Substitutions in a minibinder against the SH2 domain of adapter protein B

The target is the SH2 domain of mouse SH2 domain-containing adapter protein B.

Target sequence: WYHGAISRSDAENLLRLCKECSYLVRNSQTSKHDYSLSLKSNQGFMHMKLAKTKEKYVLGQNSPPFDSVPEVIHYYTTRKLPIKGAEHLSLLYPV

Starting binder sequence: QSYIERLGRLAAKLSPKEFKELIKGVKKSSLFLFLFFLNDAIANGLGSSDNEKEWAEKLRYLQEQAVSQGISKKDFEDIISFLD

Folding the sequences together gives this model.
Amino acid sequence: WYHGAISRSDAENLLRLCKECSYLVRNSQTSKHDYSLSLKSNQGFMHMKLAKTKEKYVLGQNSPPFDSVPEVIHYYTTRKLPIKGAEHLSLLYPV
Amino acid sequence: QSYIERLGRLAAKLSPKEFKELIKGVKKSSLFLFLFFLNDAIANGLGSSDNEKEWAEKLRYLQEQAVSQGISKKDFEDIISFLD
């Protein structure tokens, strides 16, 4: 599910024909220490910041901090993403 | 495309004055997704301009609207922190 330095547009192309809750992780285009999580939903493509702060990784300011990106991903495979209006979404299908 | 995705794409193309009027119709329950798709449209160049001041003005208006609907400044900033 880690695709490195692909663009936001490339991520959308990879996800276009995938089912809902298909996801990938890529490098942030604007921050060399951060990552981006790209997700397919029936409402559209969703791109979220995976921020590195003090040697921990968070998905937004209210997320639990984790020691690694794989731990963040694992946490959200069984829990809903913190997206009001799309609470059915989770990280189900790695691309 | 969902209605809220189309609304975000439209809003990205508006002047700040037109944007201020449009967002009066964005409900509290739709704010997160509206922000998500507005940001996405900008990131994909649909509403791109060389005027970063215009973007700051739109976000300021949207935050004011959110606060008027009972969303705290902290909660609004938390949503912004989540957007890529």
């Amino acid at each position: 599910w880690y695709h490195g330095a692909i663009s936001r547009s490339d991520a959308e192309n990879l996800l276009r024909l995938c089912k809902e809750c298909s996801y990938l992780v890529r490098n942030s285009q604007t921050s060399k220490h951060d990552y981006s999580l790209s997700l397919k939903s029936n409402q559209g493509f969703m791109h979220m910041k995976l921020a590195k702060t003090k040697e921990k990784y968070v998905l937004g300011q209210n997320s639990p901090p984790f020691d690694s990106v794989p731990e963040v991903i694992h946490y959200y495979t069984t829990r809903k993403l913190p997206i009001k209006g799309a609470e059915h979404l989770s990280l189900l299908y790695p691309v | 495309q969902s209605y809220i995705e189309r609304l975000g794409r439209l809003a990205a193309k508006l002047s700040p004055k037109e944007f201020k009027e449009l967002i009066k119709g964005v409900k509290k329950s739709s704010l997160f997704l509206f922000l998500f798709f507005l940001n996405d449209a900008i990131a994909n160049g649909l509403g791109s301009s060389d005027n970063e001041k215009e973007w700051a003005e739109k976000l300021r208006y949207l935050q004011e609207q959110a606060v008027s609907q009972g969303i705290s400044k902290k909660d609004f900033e938390d949503i912004i922190s989540f957007l890529d």

All structures and binding effects described here are computed predictions, not measurements.

Step 1. Variant Asp40Arg/Asp78Glu is predicted to be a poorer binder than the starting design and is dropped. In binder helix 3, Asp40 forms a salt bridge with target Arg8 but lies near the like-charged target Glu12. Arg40 pairs with that glutamate instead. In helix 5, Glu78 keeps the hydrogen bond to target Asn62. The binder's terminal Asp84 loses its salt bridges to target Arg8 and Arg26, so the new pairing may not repay those lost.

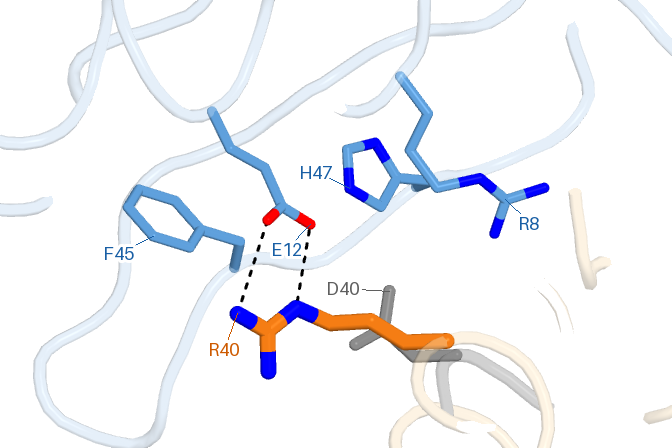
Asp40Arg, with the old side chain in gray, the new one in orange, and target Arg8, Glu12, Phe45 and His47 in blue. Only one of the repeated predictions is pictured each time, with dashes for its possible hydrogen bonds; the discussion ignores those that don't recur across predictions.

Step 2. Ile4Leu/Asp78Asn is predicted to stabilize the complex and is carried forward. Where Asp78 hydrogen-bonds to target Asn62, Asn78 rests against target Gln61 and Asn62 and bonds to their backbone. In helix 1, Ile4 grazes target Gln43, whereas Leu4 has no lasting contact. The amide's closer fit to the target loop may help, although neither substitution is tested alone.

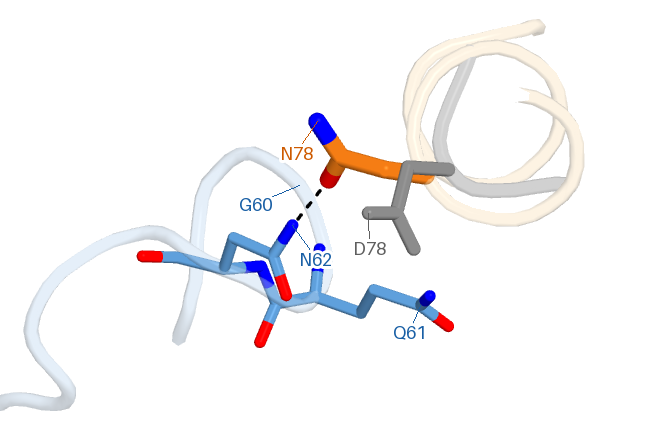
Asp78Asn with target Gly60, Gln61 and Asn62.

Step 3. The Phe36Gly/Lys74Glu form is expected to perform worse than the best design so far and is set aside. Phe36 in helix 3 lies against target Met46 and Met48, while Gly36 hardly reaches the former. Glu74 gives up the faint contact of Lys74 with target Gln61 and Asn62. Removing the ring plausibly uncovers a nonpolar patch, and glycine may also weaken the helix.

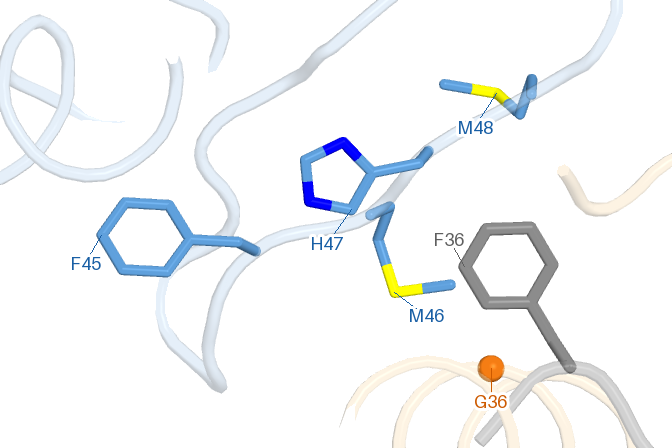
Phe36Gly with target Phe45, Met46, His47 and Met48.

Step 4. Variant Phe37Tyr/Leu83Val is modelled as a severely compromised binder and is dropped. Beforehand, Phe37 in helix 3 covers target Gln43 and Gly44, and Leu83 in the binder's tail brushes target Lys49. The variant cannot be placed reliably on the target, so contacts do not show whether the added hydroxyl or the shorter, β-branched valine is responsible.

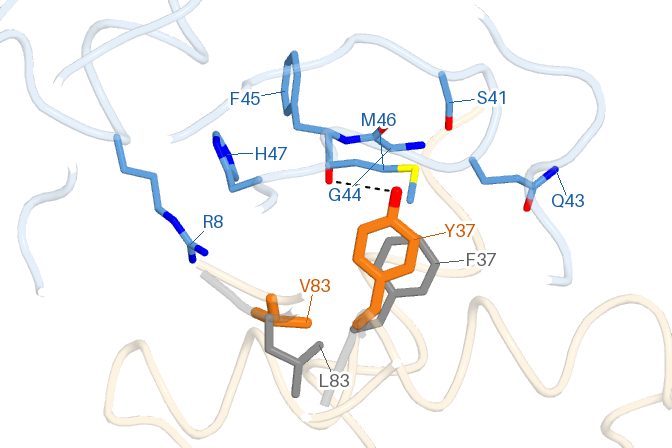
Phe37Tyr/Leu83Val with target Arg8, Gln43, Gly44 and His47 among the residues drawn.

Step 5. Ala11Ser/Phe32Glu is predicted to destabilize the complex greatly and is not kept. Ala11 in helix 1 has no regular target partner, whereas Phe32 in helix 3 leans on target Ile83 and Lys84. A carboxylate would suit that largely aliphatic surface poorly, but this is an inference, since the variant's binding geometry is uncertain.

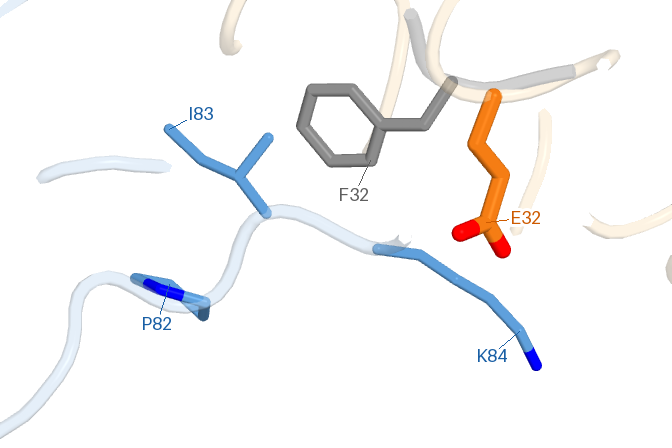
Phe32Glu, laid onto the earlier design's pose, with target Pro82, Ile83 and Lys84.

Step 6. The Ile79His/Phe82Met form is expected to outperform the best design so far and replaces it. In helix 5, Ile79 makes no persistent contact, but His79 sits against target Ile83 and Lys84 and hydrogen-bonds to the backbone of target Pro82 and Lys84. Met82 keeps the main-chain bond to target Lys49 and trades contact with target Gly60 for target Met48 and Ile83. Binder Asp75 also gains a salt bridge to target Lys84. The polar ring and the flexible nonpolar chain may both contribute.

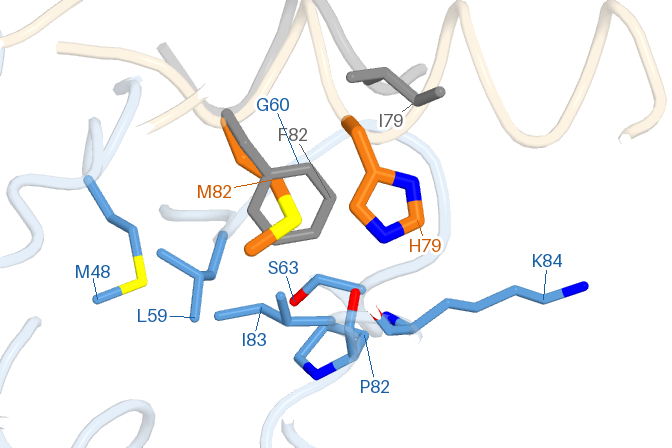
Ile79His/Phe82Met with target Met48, Leu59, Pro82, Ile83 and Lys84.

Step 7. Variant Leu33Phe/Phe36Ile is predicted to be a much weaker binder and is discarded. In helix 3, Phe33 retains target Met46 and exchanges target Ala86 for target Gln43. Phe36 spans target Met46, Met48 and Ile83, but Ile36 reaches only the first. As in step 3, a smaller residue 36 may leave this patch underfilled, though the companion substitution could also matter.

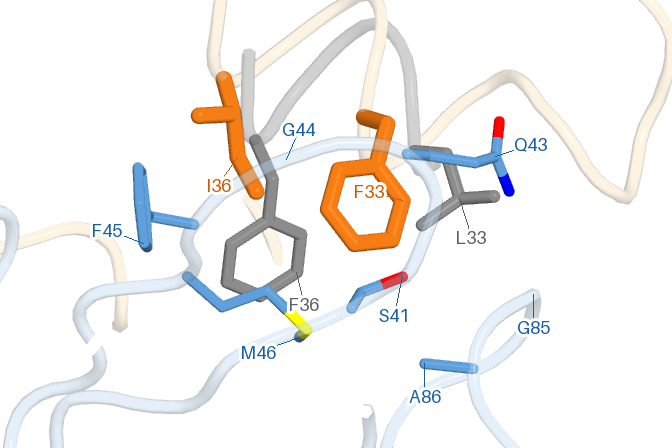
Leu33Phe/Phe36Ile with target Gln43, Met46, Gly85 and Ala86.

Step 8. Phe37Asn/Asn39His/Gln69Arg/Asn78Asp stabilizes the modelled complex, and all four substitutions are carried forward. Asn37 replaces ring contacts at target Gln43 and Gly44 with a hydrogen bond to the Gln43 backbone, and binder Glu5 and Leu33 gain contact with that loop. Residue 39 still only skims target Arg8, and residue 69 in helix 4 stays off the interface. The restored Asp78 touches target Gln61 but lacks the backbone bonds of Asn78. A better fit around target Gln43 is a possible, unisolated cause.

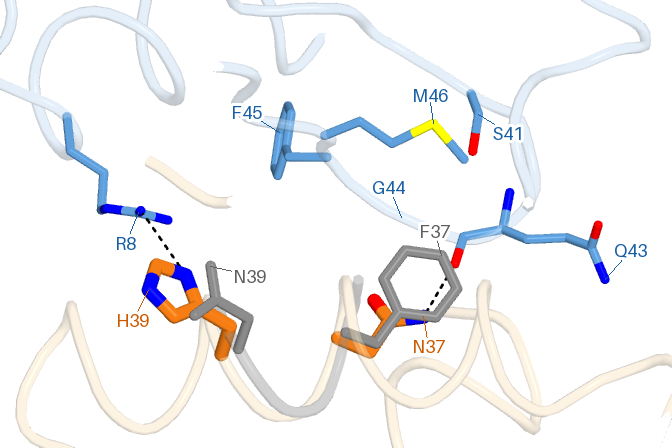
Phe37Asn/Asn39His with target Arg8, Gln43, Gly44 and Met46.

Step 9. The Asp78Ser/His79Ile form is computed to perform far worse than the best design so far and is dropped. Ser78 meets target Gln61 as Asp78 does, but Ile79 scarcely reaches target Ile83 and Lys84, where His79 rests. Binder Asn37 also loses its bond to target Gln43. Together with step 6, this suggests that histidine suits position 79 better than isoleucine.

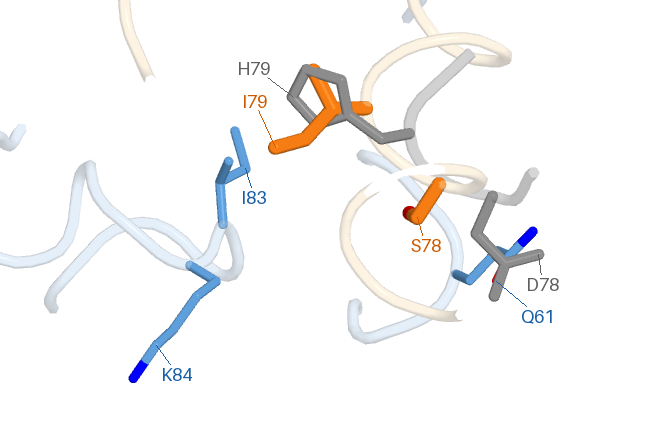
Asp78Ser/His79Ile with target Gln61, Ile83 and Lys84.

Step 10. Variant Leu4Gly/Asp78Leu is predicted to bind about as well as the best design so far, which is retained. Leu4 by now contacts target Gln43, and Gly4 loses most of that contact. Leu78 stays against target Gln61, suggesting that charge is dispensable there. New hydrogen bonds from binder Ser2 to the backbone of target Gln43 and Gly44 may offset any loss.

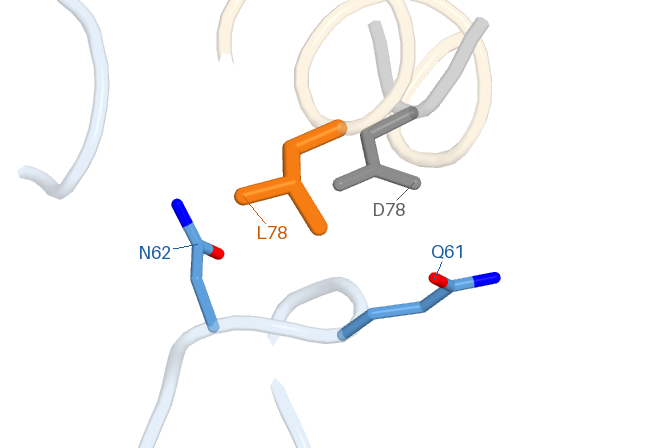
Asp78Leu with target Gln61 and Asn62.

Step 11. Leu33Tyr/Met82Arg strongly destabilizes the predicted complex and is set aside. Tyr33 keeps the leucine's contacts and adds hydrogen bonds to target His88 and the backbone of target Gly85. Arg82 preserves the main-chain bond to target Lys49 but loses the methionine's contacts with target Met48 and Ile83. A long, charged side chain at this nonpolar site may cost more than the new bonds provide.

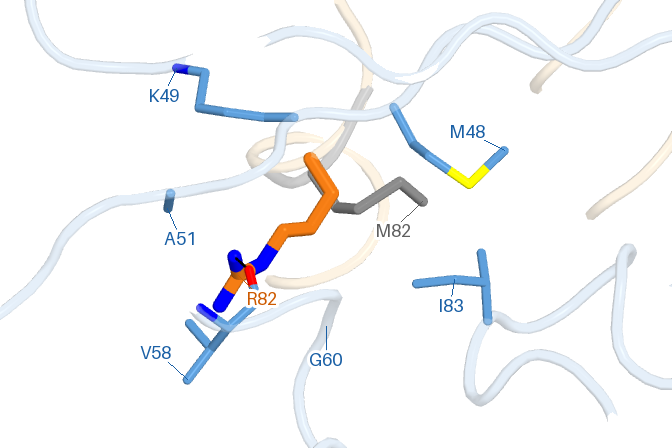
Met82Arg with target Met48, Lys49, Gly60 and Ile83.

Step 12. The Ser2Thr/Ala43Pro form is expected to fall far behind the best design so far and is not kept. Near the binder's N terminus, Thr2 touches target Gln43 just as Ser2 does. In helix 3, Pro43 loses the alanine's contact with target Arg8, which gains hydrogen bonds to binder His39, Ile42 and Asn44. Asn44 in turn loses its bond to target Glu12. Proline lacks an amide hydrogen and may distort the helix.

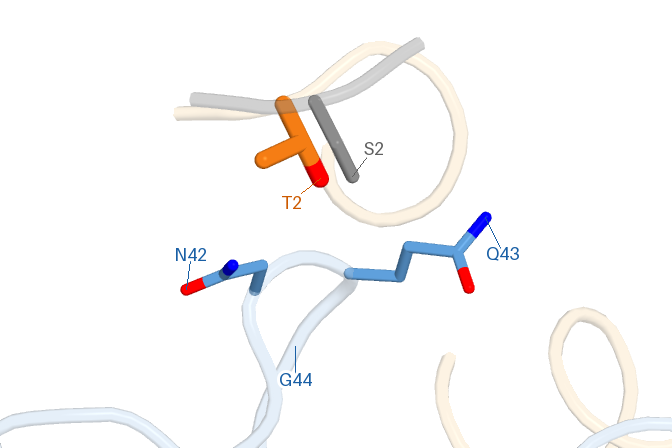
Ser2Thr with target Asn42, Gln43 and Gly44.

Step 13. Variant Ser2His/Asn37Gln/Ala43Gln/Leu83Thr is modelled as a far poorer binder and is dropped. His2 shifts from target Gln43 to target Asn42, bonding to its backbone. Gln37 keeps the bond to target Gln43 and adds another to the backbone of target Phe45. Gln43 of the binder still meets target Arg8, and Thr83 remains marginal at target His47. These contacts do not explain so large a decline.

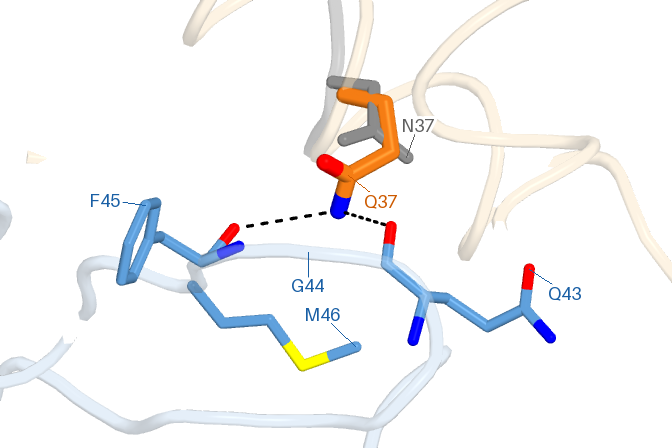
Asn37Gln with target Gln43, Gly44, Phe45 and Met46.

Step 14. Ser81Trp/Asp84Leu is predicted to destabilize the complex severely and is discarded. Ser81 in helix 5 only grazes target Lys49, but Asp84 hydrogen-bonds to target Ser28, Thr30 and Ser36 and, through its backbone, to target Arg8 and His47. No dependable arrangement emerges for the variant. Leucine's side chain cannot satisfy this hydroxyl-lined pocket, which probably contributes, and the bulk of tryptophan may too.

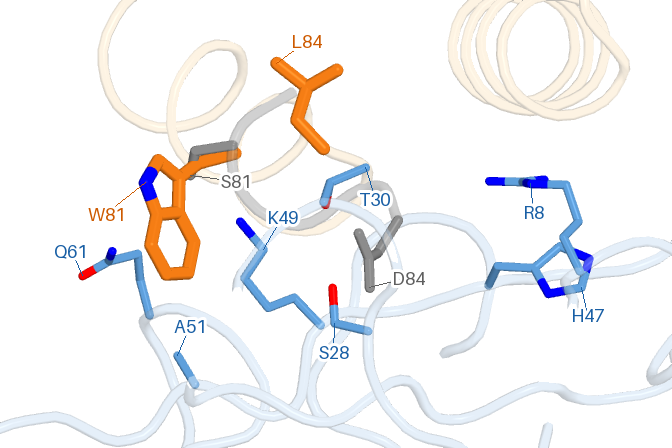
Ser81Trp/Asp84Leu, laid onto the earlier design's pose, with target Arg8, Ser28, Thr30, His47 and Lys49.

Step 15. The Leu33Gln/Asp75Asn form is computed to perform much worse than the best design so far and is not kept. Leu33 lies against target Gln43 and Met46, while Asp75 in helix 5 now has only slight contact with target Lys84. The variant's placement is unresolved, so lost nonpolar contact and lost charge are both only possible causes.

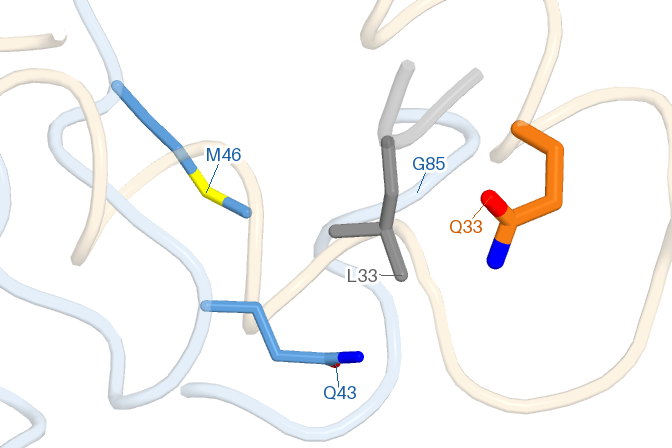
Leu33Gln, laid onto the earlier design's pose, with target Gln43, Met46 and Gly85.

Step 16. Variant Leu33Asn/Met82Asn is predicted to be roughly equivalent to the best design so far, which stays in place. Asn33 leaves target Gln43 and Met46 for target Gly85. Asn82 gives up target Met48 and Gly60, keeps target Ile83 and the main-chain bond to target Lys49, and hydrogen-bonds to target Gln61. The new contacts may compensate, so neither position appears strictly to need a hydrophobic residue.

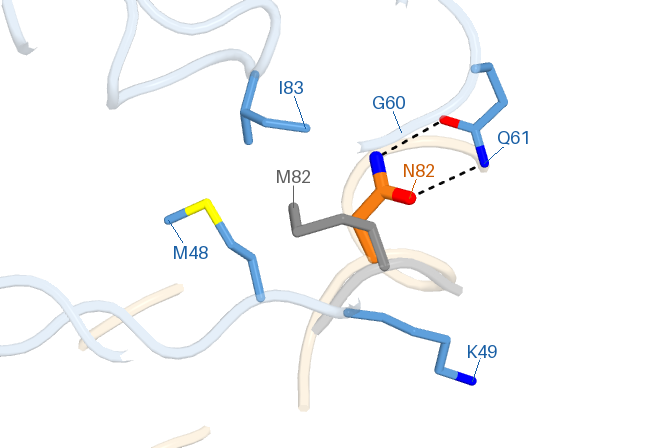
Met82Asn with target Met48, Lys49, Gly60, Gln61 and Ile83.

The best design overall comes from step 8 and is predicted to bind far better than the start, with a confidently modelled interface. It carries Ile4Leu/Phe37Asn/Asn39His/Gln69Arg/Ile79His/Phe82Met, with position 78 back at aspartate.

Final binder sequence: QSYLERLGRLAAKLSPKEFKELIKGVKKSSLFLFLFNLHDAIANGLGSSDNEKEWAEKLRYLQEQAVSRGISKKDFEDHISMLD

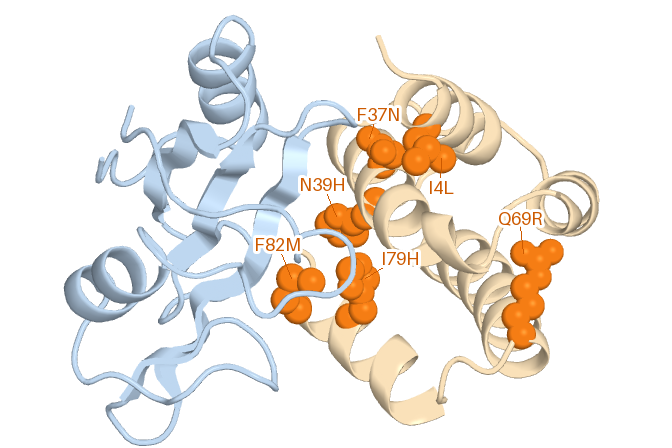
The final complex, with the target in pale blue, the binder in pale orange and side chains that differ from the start as orange spheres.

The predictions favor an interface carried by binder helices 3 and 5 and the tail, though every preference is inferred from combined substitutions. In helix 3, they favor aromatic Phe36 over target Met46, Met48 and Ile83, Phe32 against target Lys84, and the short amide of Asn37 at the target Gln43 backbone. Acidic Asp40 and small Ala43 suit target Arg8. In helix 5, they favor His79 against target Ile83 and Lys84, and an uncharged residue 82, such as methionine, whose backbone pairs with target Lys49. The tail's Asp84 fits the polar pocket at target Ser28, Thr30 and Ser36. Binder position 78 accepts varied chemistry, and position 33 takes leucine or, alongside Asn82, asparagine.

The predictions disfavor variants that shrink binder residue 36, put charge at 32 or 82, reverse the charge at 40, place proline at 43 or make 84 nonpolar. Variants with an aromatic residue or glutamine at 33 also fare poorly, and extra hydrogen bonds do not by themselves signal stronger predicted binding.